The surface covered by the binder in this run was a mostly helical patch, with adjoining loops, on FlhD, a flagellar transcriptional regulator from Burkholderia. The binder was a nanobody of 118 residues. All structures and effects described here came from computation, and none was measured by experiment.

Target sequence: MAEQHDISSAIAEFNRSYLMLAKWLLLANRDEATRQLGISEKTASRIASLTLAQIDDLAAGGKLFCAFRDELAPGRA

Starting nanobody: QVQLQESGGGLVQPGGSLRLSCIASGRTSSIGDMGWFRQVPGKERTFVSGIILDDGFSYYVNSVKGRFTISRDRAKNTVYLQMNSLKPEDTAVYYCAALPSNANKLYWGQGTQVTVSS

A model of the two together, with the target as the first chain:
């Protein structure tokens, strides 16, 4: 795509927002955050312990961190 | 090691505005993020907004987007929450919080009451 670096920047910005919000929620209320984020307790521990520098590095990795939670998809029977 | 003090709460009518302030003191150089939570009696604290102190990147829950603006003054170690178009459901105790760059623990202020009623 002609805008590959623009897409990578958008992914990095989204990842940064996700990881920062996740860290805030996990540190404020671990159990509720884990349920809302749909992550394992092990993943919750890893996100909660990330430093800001580590979050910046992970966010810039080029791949989206969050994934579609199929159990929440509308129209399922 | 970090102390937070909120101010600016009060009673306002629906549609009104308030500006909350949070001053950090102590070992403030370790703080990476600051933000605001709110709590209604009988419920848990919920996230409202946060800001990365280094570059000013801010983020909000959907219910306050377009009405609340978080900002910082790094020289004063202060974060602000400008709350516009206030609704009765914004009534809560608002807590300032600080997230150190290298820690897995939040520091909390004592809270300031915001009441929106006619």
């Amino acid at each position: 795509m002609a805008e590959q670096h623009d897409i990578s920047s958008a992914i990095a910005e989204f990842n940064r927002s996700y990881l920062m919000l996740a860290k805030w929620l996990l540190l404020a209320n671990r159990d509720e955050a884990t349920r809302q984020l749909g992550i394992s307790e092990k993943t919750a521990s890893r996100i909660a312990s990330l430093t800001l520098a580590q979050i910046d590095d992970l966010a810039a990795g080029g791949k989206l961190f969050c994934a579609f939670r199929d159990e929440l998809a509308p129209g399922r029977a | 090691q970090v102390q937070l003090q909120e101010s600016g709460g009060g009673l306002v009518q629906p549609g009104g505005s308030l500006r909350l302030s949070c001053i950090a003191s102590g070992r403030t150089s370790s703080i990476g993020d600051m933000g605001w939570f709110r709590q209604v009696p009988g419920k848990e604290r919920t996230f409202v907004s946060g800001i990365i102190l280094d570059d000013g990147f801010s983020y909000y829950v959907n219910s306050v987007k377009g009405r609340f603006t978080i900002s910082r003054d790094r020289a004063k170690n202060t974060v602000y929450l400008q709350m516009n178009s206030l609704k009765p459901e914004d009534t809560a105790v608002y807590y300032c919080a600080a997230l150190p760059s290298n820690a897995n623990k939040l520091y909390w202020g004592q809270g300031t009451q915001v009441t929106v009623s006619s």

Residues are numbered sequentially along each chain, not by an antibody scheme. Each candidate was made from the parent sequence, meaning the best design up to that point. The first parent had no reliably modelled position on the target.

## Candidate 1

G35D in CDR1 and L99P in CDR3 rendered the binder less potent at binding the target in the prediction. Neither parent nor candidate docked convincingly, so no contacts could explain the decline. Both changes were dropped.

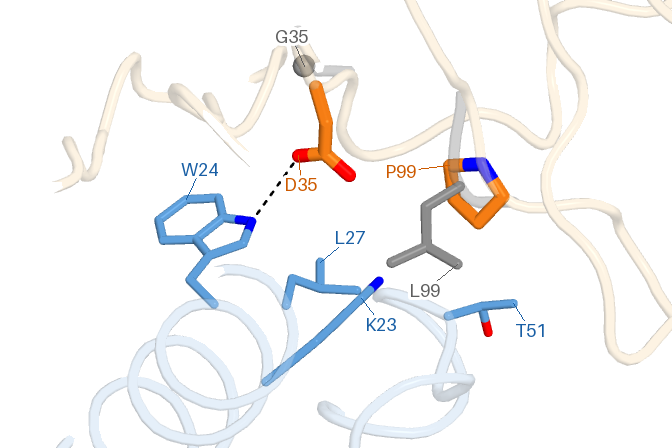
L99P and G35D near target Lys23, Trp24, Leu27 and Thr51, with the old binder laid onto the new pose, old side chains gray, new ones orange and target residues blue. Only one of the repeated predictions is pictured each time, with dashes for its possible hydrogen bonds; the description keeps to bonds found in a majority of the models.

## Candidate 2

Where A97R, L99I and N104S were made in CDR3, the binder's predicted affinity slipped. The placement was still too uncertain to suggest a reason, and the starting sequence remained the parent.

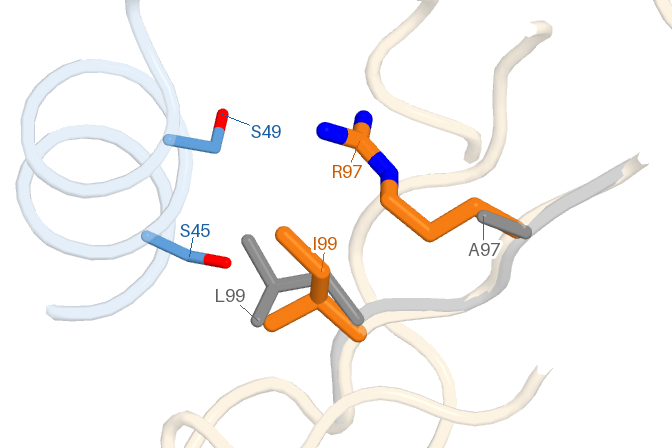
L99I and A97R near target Ser45 and Ser49, with the old binder laid onto the new pose.

## Candidate 3

The computed outcome of G32S in CDR1, with N102G and K105R in CDR3, was no real change in binding. The nanobody again lacked a dependable pose, and none of the three was kept.

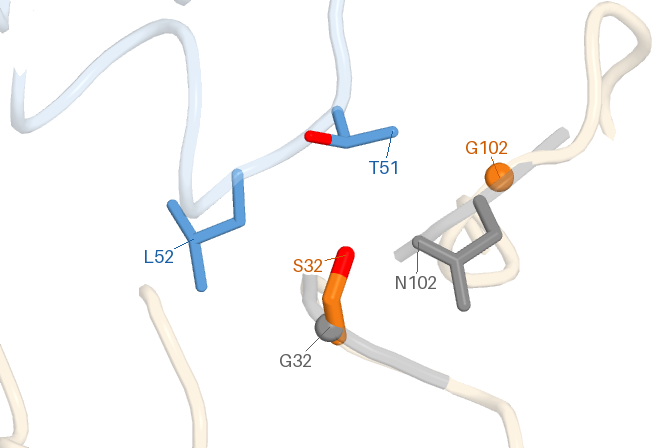
N102G and G32S with target Thr51 and Leu52.

## Candidate 4

D33S in CDR1, with L99I and S101E in CDR3, rendered the binder far more potent in the prediction. A defined interface now appeared. Binder Ile99 lay against target Lys23, Trp24 and Leu27, and binder Glu101 against target Leu52, while binder Ser33 grazed target Met20, Trp24 and Leu52.

Removing the aspartate's charge beside these nonpolar side chains plausibly helped. Isoleucine also suited that surface, although it had brought no gain with different partners in candidate 2. No single change could be credited, and all three entered the parent sequence.

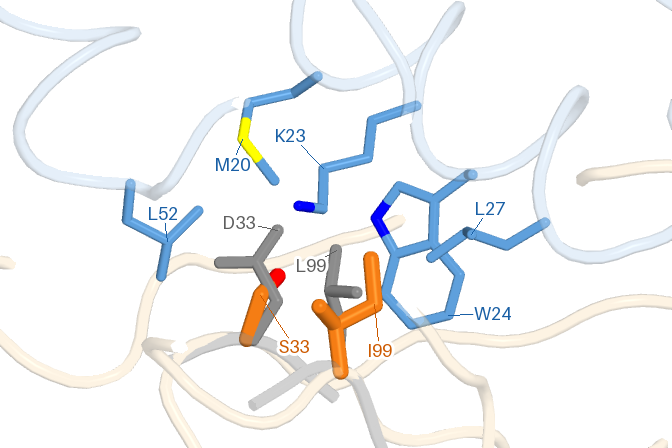
L99I and D33S with target Met20, Lys23, Trp24, Leu27 and Leu52.

## Candidate 5

Where A97L, N104Q and L106S were made in CDR3, predicted affinity was preserved. Binder Leu97 made less contact with target Trp24 than the alanine had, while Gln104 reached target Ala48 and Ser49 better than the asparagine. Binder Ser106 traded the leucine's packing on target Trp24, Leu27 and Ala28 for a hydrogen bond to the Leu27 backbone.

Elsewhere, binder Ser33 gained packing and a hydrogen bond with target Trp24, and binder Phe47 met target Leu25. Binder Phe37 lost Trp24, and Tyr59 lost both target Met20 and its hydrogen bond to Trp24. Gains and losses apparently cancelled, and the parent stood.

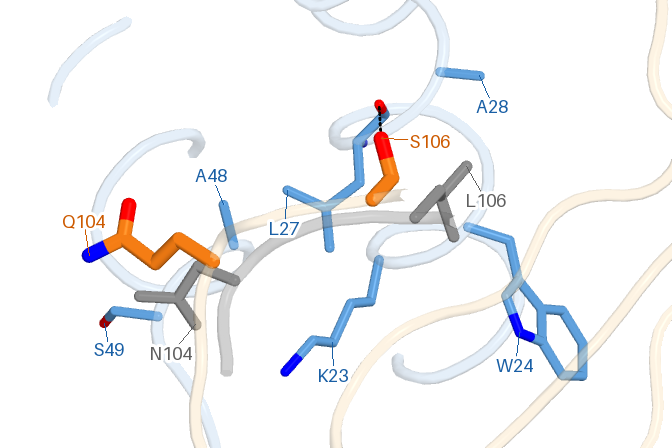
N104Q and L106S with target Lys23, Trp24, Leu27, Ala28, Ala48 and Ser49.

## Candidate 6

The predicted outcome of M34D in CDR1 and L106I in CDR3 was a gain in binding. Binder Asp34 only brushed target Trp24, as the methionine had, and Ile106 covered the same target Trp24, Leu27 and Ala28 as the leucine. Binder Asn102 picked up target Thr51, and the backbone of binder Ala103 hydrogen-bonded to target Lys23, while binder Trp108 left target Ala28.

The changed residues' own contacts did not explain the gain, which may have come from a small resettling of CDR3. Both changes were carried forward.

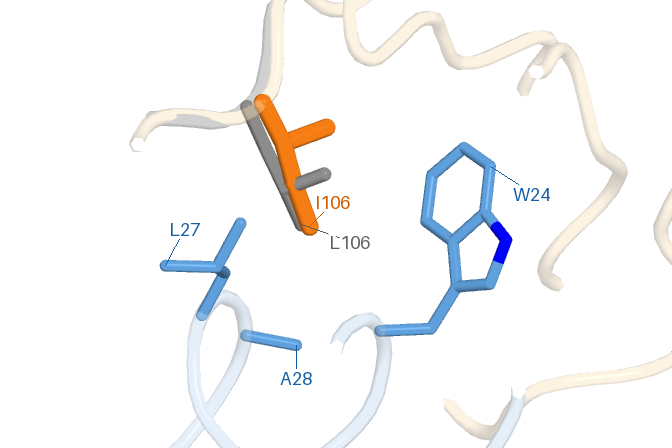
L106I with target Trp24, Leu27 and Ala28.

## Candidate 7

F57Y and Y59G in CDR2, with A98I in CDR3, rendered the binder much less potent in the model. In the parent, binder Phe57 rested on target Glu13 and Arg16, Tyr59 packed against target Met20 and Trp24 with a hydrogen bond to the latter, and Ala98 just reached Trp24. The candidate had no reliable pose and was discarded. Stripping away the side chain at 59 was a likely cause, though the added bulk at 57 or 98 could also have mattered.

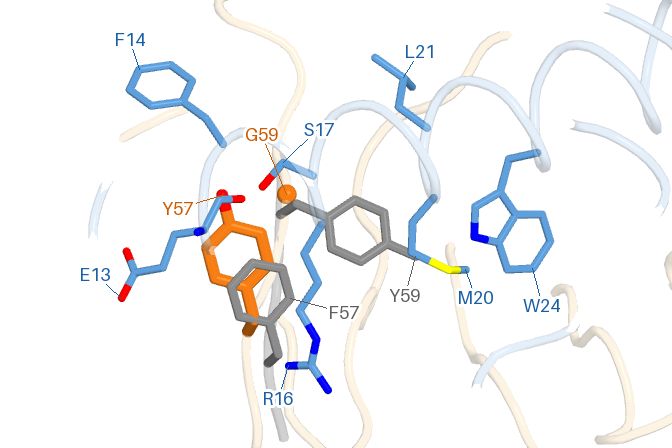
F57Y and Y59G laid onto the earlier pose, with target Glu13, Phe14, Arg16, Ser17, Met20, Leu21 and Trp24.

## Candidate 8

Where G35Y in CDR1, F57R in CDR2 and N102L in CDR3 were made, predicted affinity fell steeply. Binder Gly35 had sat at the edge of target Trp24, Phe57 against target Glu13 and Arg16, and Asn102 against target Thr51. No convincing pose survived. A tyrosine may not have fitted where the glycine was, and an arginine at 57 may have been repelled by target Arg16 despite the nearby Glu13. The parent was retained.

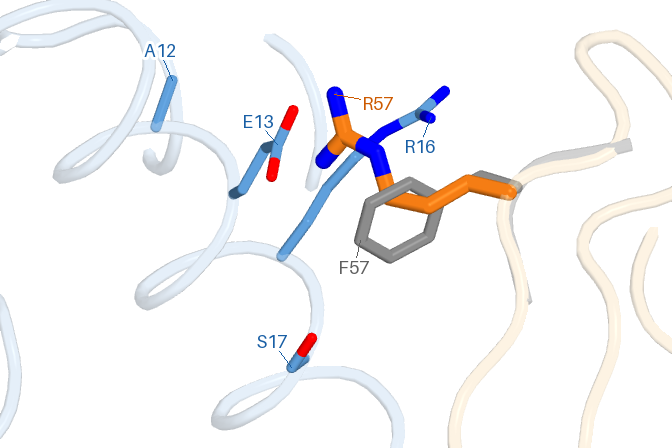
F57R laid onto the earlier pose, with target Ala12, Glu13, Arg16 and Ser17.

## Candidate 9

The computed outcome of G32S in CDR1, I52L in CDR2 and I99E in CDR3 was a large loss of binding. Binder Gly32 had skimmed target Leu52, binder Ile52 had leaned on target Arg16 and Met20, and Ile99 had covered target Lys23, Trp24 and Leu27. The model could no longer place the nanobody with confidence. I99E was the chief suspect, since a carboxylate would be costly to bury against tryptophan and leucine, even with a lysine nearby. None of the changes was kept.

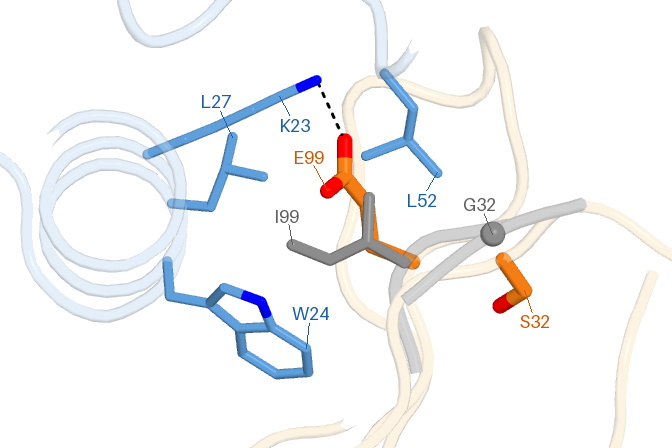
I99E and G32S with target Lys23, Trp24, Leu27 and Leu52.

## Candidate 10

G32S in CDR1, with I52T and Y59I in CDR2, rendered the binder more potent by prediction. Binder Ile59 gave up the tyrosine's packing and hydrogen bond with target Trp24, and settled against target Ser17, Met20 and Leu21. Binder Thr52 kept target Met20 but let go of Arg16. Binder Ser32 stayed peripheral, yet its neighbours Ile31 and Ser33 now pressed on target Leu52, while binder Asn102 lost target Thr51.

The tyrosine's hydrogen bond was evidently dispensable, and a compact, branched side chain may have fitted this stretch of helix better. The three changes passed into the parent together.

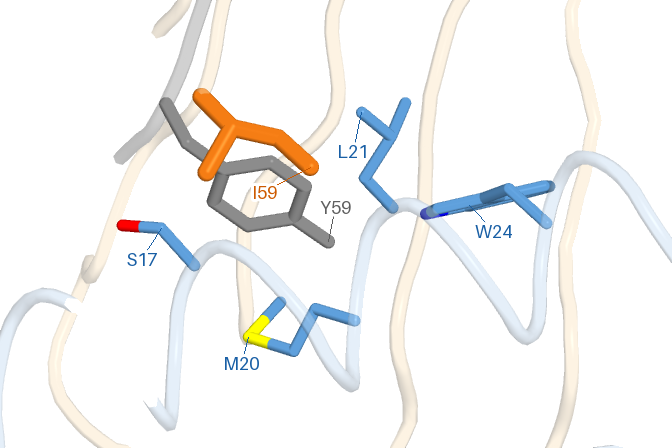
Y59I with target Ser17, Met20, Leu21 and Trp24.

## Candidate 11

Where S32K in CDR1 and T52K in CDR2 were made, predicted affinity dropped sharply. The light contact of binder Ser32 with target Leu52 and the packing of binder Thr52 on target Met20 gave way to an uncertain pose. Long, charged side chains probably suited these nonpolar neighbours poorly, and binder Lys52 may also have come too near target Arg16. The parent stayed as it was.

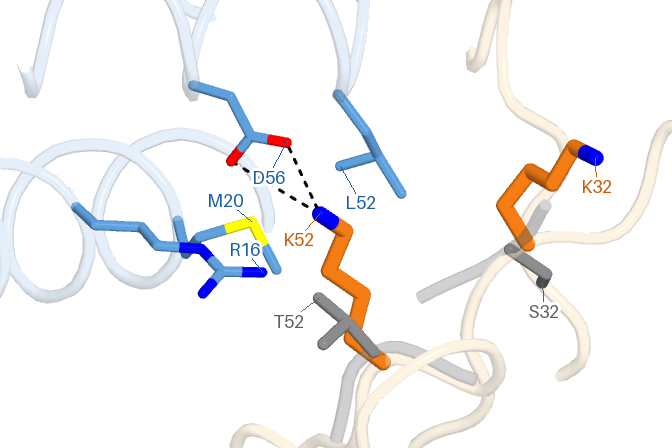
T52K and S32K with target Arg16, Met20, Leu52 and Asp56.

## Candidate 12

The predicted outcome of I59N in CDR2, with I99H and E101W in CDR3, was a severe loss of binding. Binder Ile59 had covered target Ser17, Met20 and Leu21, and Ile99 target Lys23, Trp24 and Leu27, whereas Glu101 had only grazed target Thr51 and Leu52. The candidate did not dock reliably and was set aside. Making both isoleucines polar could account for this, though the bulky tryptophan could not be excluded.

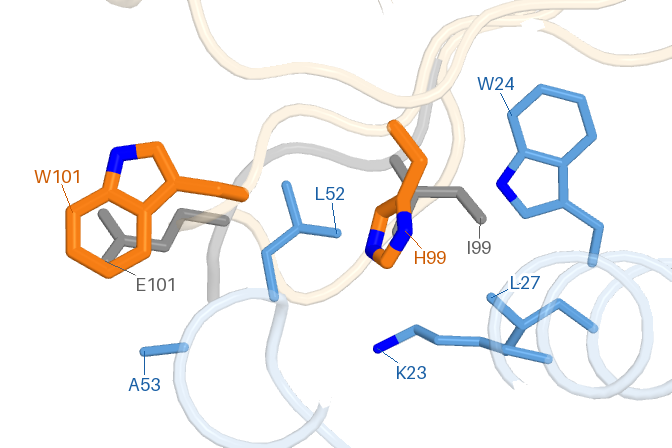
I99H and E101W with target Lys23, Trp24, Leu27, Leu52 and Ala53.

## Candidate 13

S32G in CDR1, with N104G and I106V in CDR3, rendered the binder far less potent in the calculation. The pose persisted, but the interface thinned. Binder Val106 held only target Leu27, losing the isoleucine's contacts with Trp24 and Ala28. Binder Gly104 still brushed Leu27 but no longer reached target Lys23, Ala48 or Ser49.

Binder Gly32 stayed at the fringe of target Leu52, but Ile31 and Ser33 lost their packing there, and Ile99 lost target Lys23. New contacts from binder Ser33 to target Trp24 and binder Trp108 to target Ala28 did not compensate. Smaller side chains and two flexible glycines probably loosened the loops, and the changes were dropped.

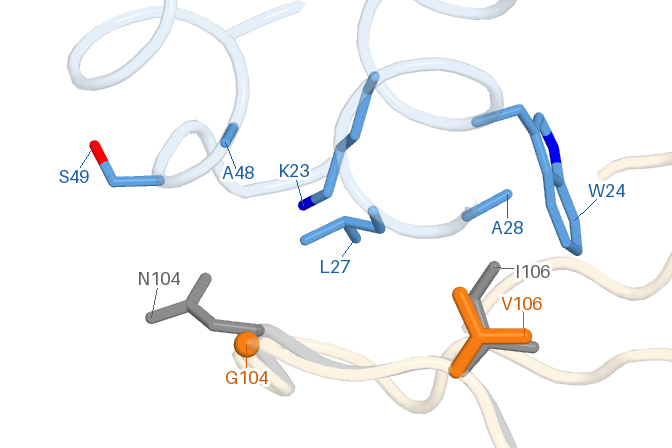
I106V and N104G with target Lys23, Trp24, Leu27, Ala28, Ala48 and Ser49.

## Candidate 14

Where T52I and I59Y in CDR2 and N104D in CDR3 were made, predicted affinity slipped. Binder Tyr59 recovered its hydrogen bond to target Trp24 and kept Met20, but left Ser17 and Leu21. Binder Ile52 moved from target Met20 to Arg16, and of the asparagine's light contacts, binder Asp104 retained only target Leu27. The result was consistent with a preference for the threonine and isoleucine pair in CDR2, although N104D clouded the comparison. The parent was kept.

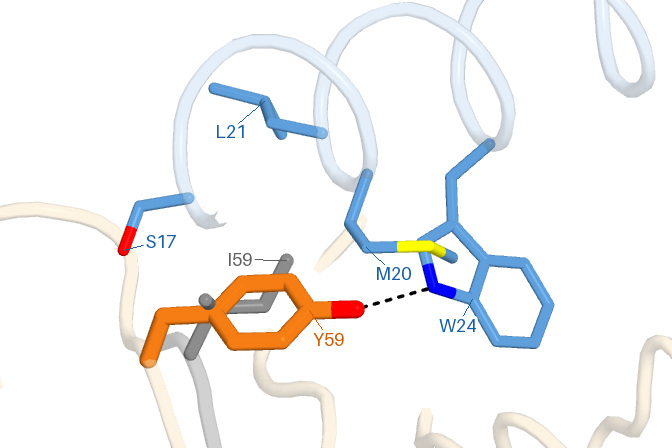
I59Y with target Ser17, Met20, Leu21 and Trp24.

## Candidate 15

The modelled outcome of S58T in CDR2 and K105R in CDR3 was no real change in binding. Neither side chain at binder position 58 held a steady contact, and Arg105 grazed target Leu27 as the lysine had. Binder Thr52 lost its packing on target Met20 at no evident cost. These conservative changes seemed to lie outside the core of the interface, and they were not adopted.

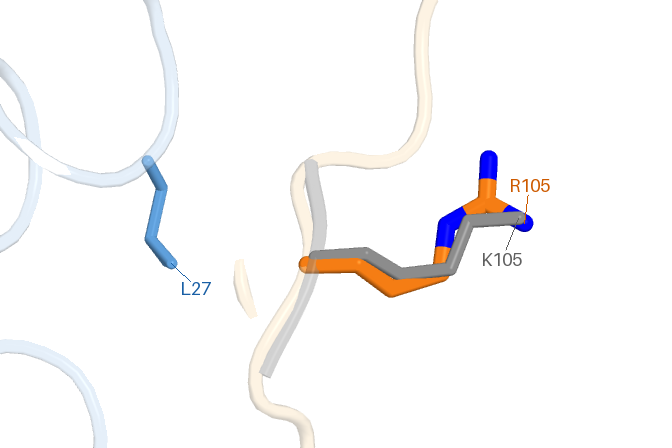
K105R with target Leu27.

## Candidate 16

S33T in CDR1 and F57N in CDR2 rendered the binder less potent in the prediction. Binder Thr33 packed against target Met20, Trp24 and Leu52, but lacked the serine's hydrogen bond to Trp24. Binder Asn57 kept only target Arg16, where the phenylalanine had also covered Ser17 and Met20, and binder Thr52 lost Met20 too. The missing hydrogen bond and the missing ring were both plausible causes. Neither change was kept.

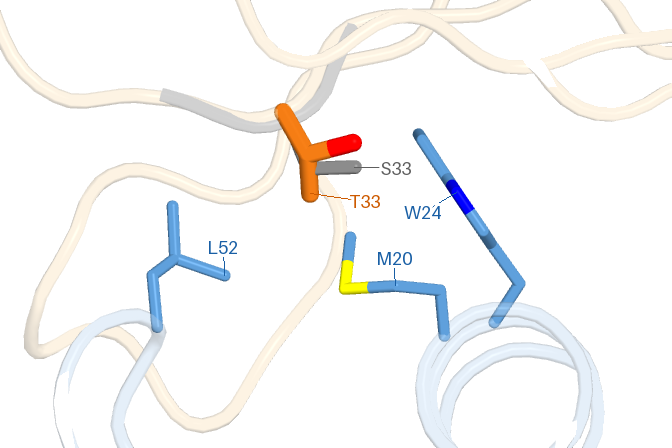
S33T with target Met20, Trp24 and Leu52.

## What the predictions favored

Candidate 10 was the best design overall, with a confidently modelled interface and far better predicted binding than the start. It carried G32S, D33S, M34D, I52T, Y59I, L99I, S101E and L106I.

Final nanobody: QVQLQESGGGLVQPGGSLRLSCIASGRTSSISSDGWFRQVPGKERTFVSGITLDDGFSIYVNSVKGRFTISRDRAKNTVYLQMNSLKPEDTAVYYCAAIPENANKIYWGQGTQVTVSS

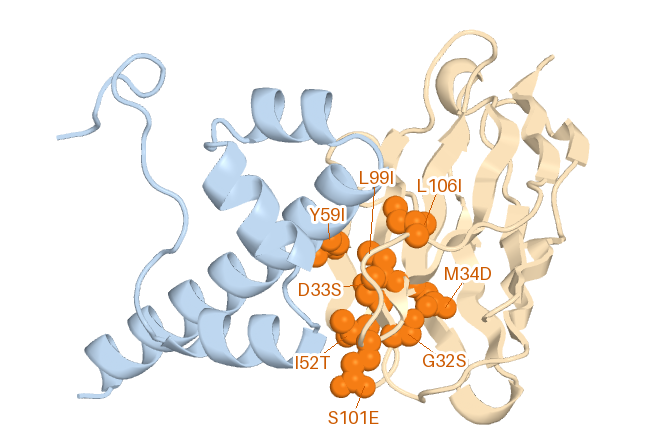
The whole final complex, with the target pale blue, the binder pale orange and side chains that differ from the start shown as orange spheres.

The predictions favored nonpolar cover for the target helix bearing Met20, Leu21, Trp24, Leu27 and Ala28. Target Trp24 was the centre, enclosed by binder Ala97, Ile99 and Ile106 and by the framework's Phe37 and Phe47, with a hydrogen bond from Ser33. Binder Thr52, Phe57 and Ile59 gathered around target Met20, while Ile31 and Ser33 met target Leu52. At the rim, binder Asp55 formed a salt bridge with target Arg16 and binder Glu44 hydrogen-bonded to target Asn29, though neither binder residue was varied.

Because changes always came in groups, the preferences at single positions remained inferences. They pointed to isoleucine at binder positions 59, 99 and 106, phenylalanine at 57, a small hydrogen-bonding residue at 33 and a compact, uncharged one at 52. The predictions argued against charged or polar replacements at 57, 59 and 99, lysines at 32 and 52, bulk at 35, and trimming several contacting side chains at once.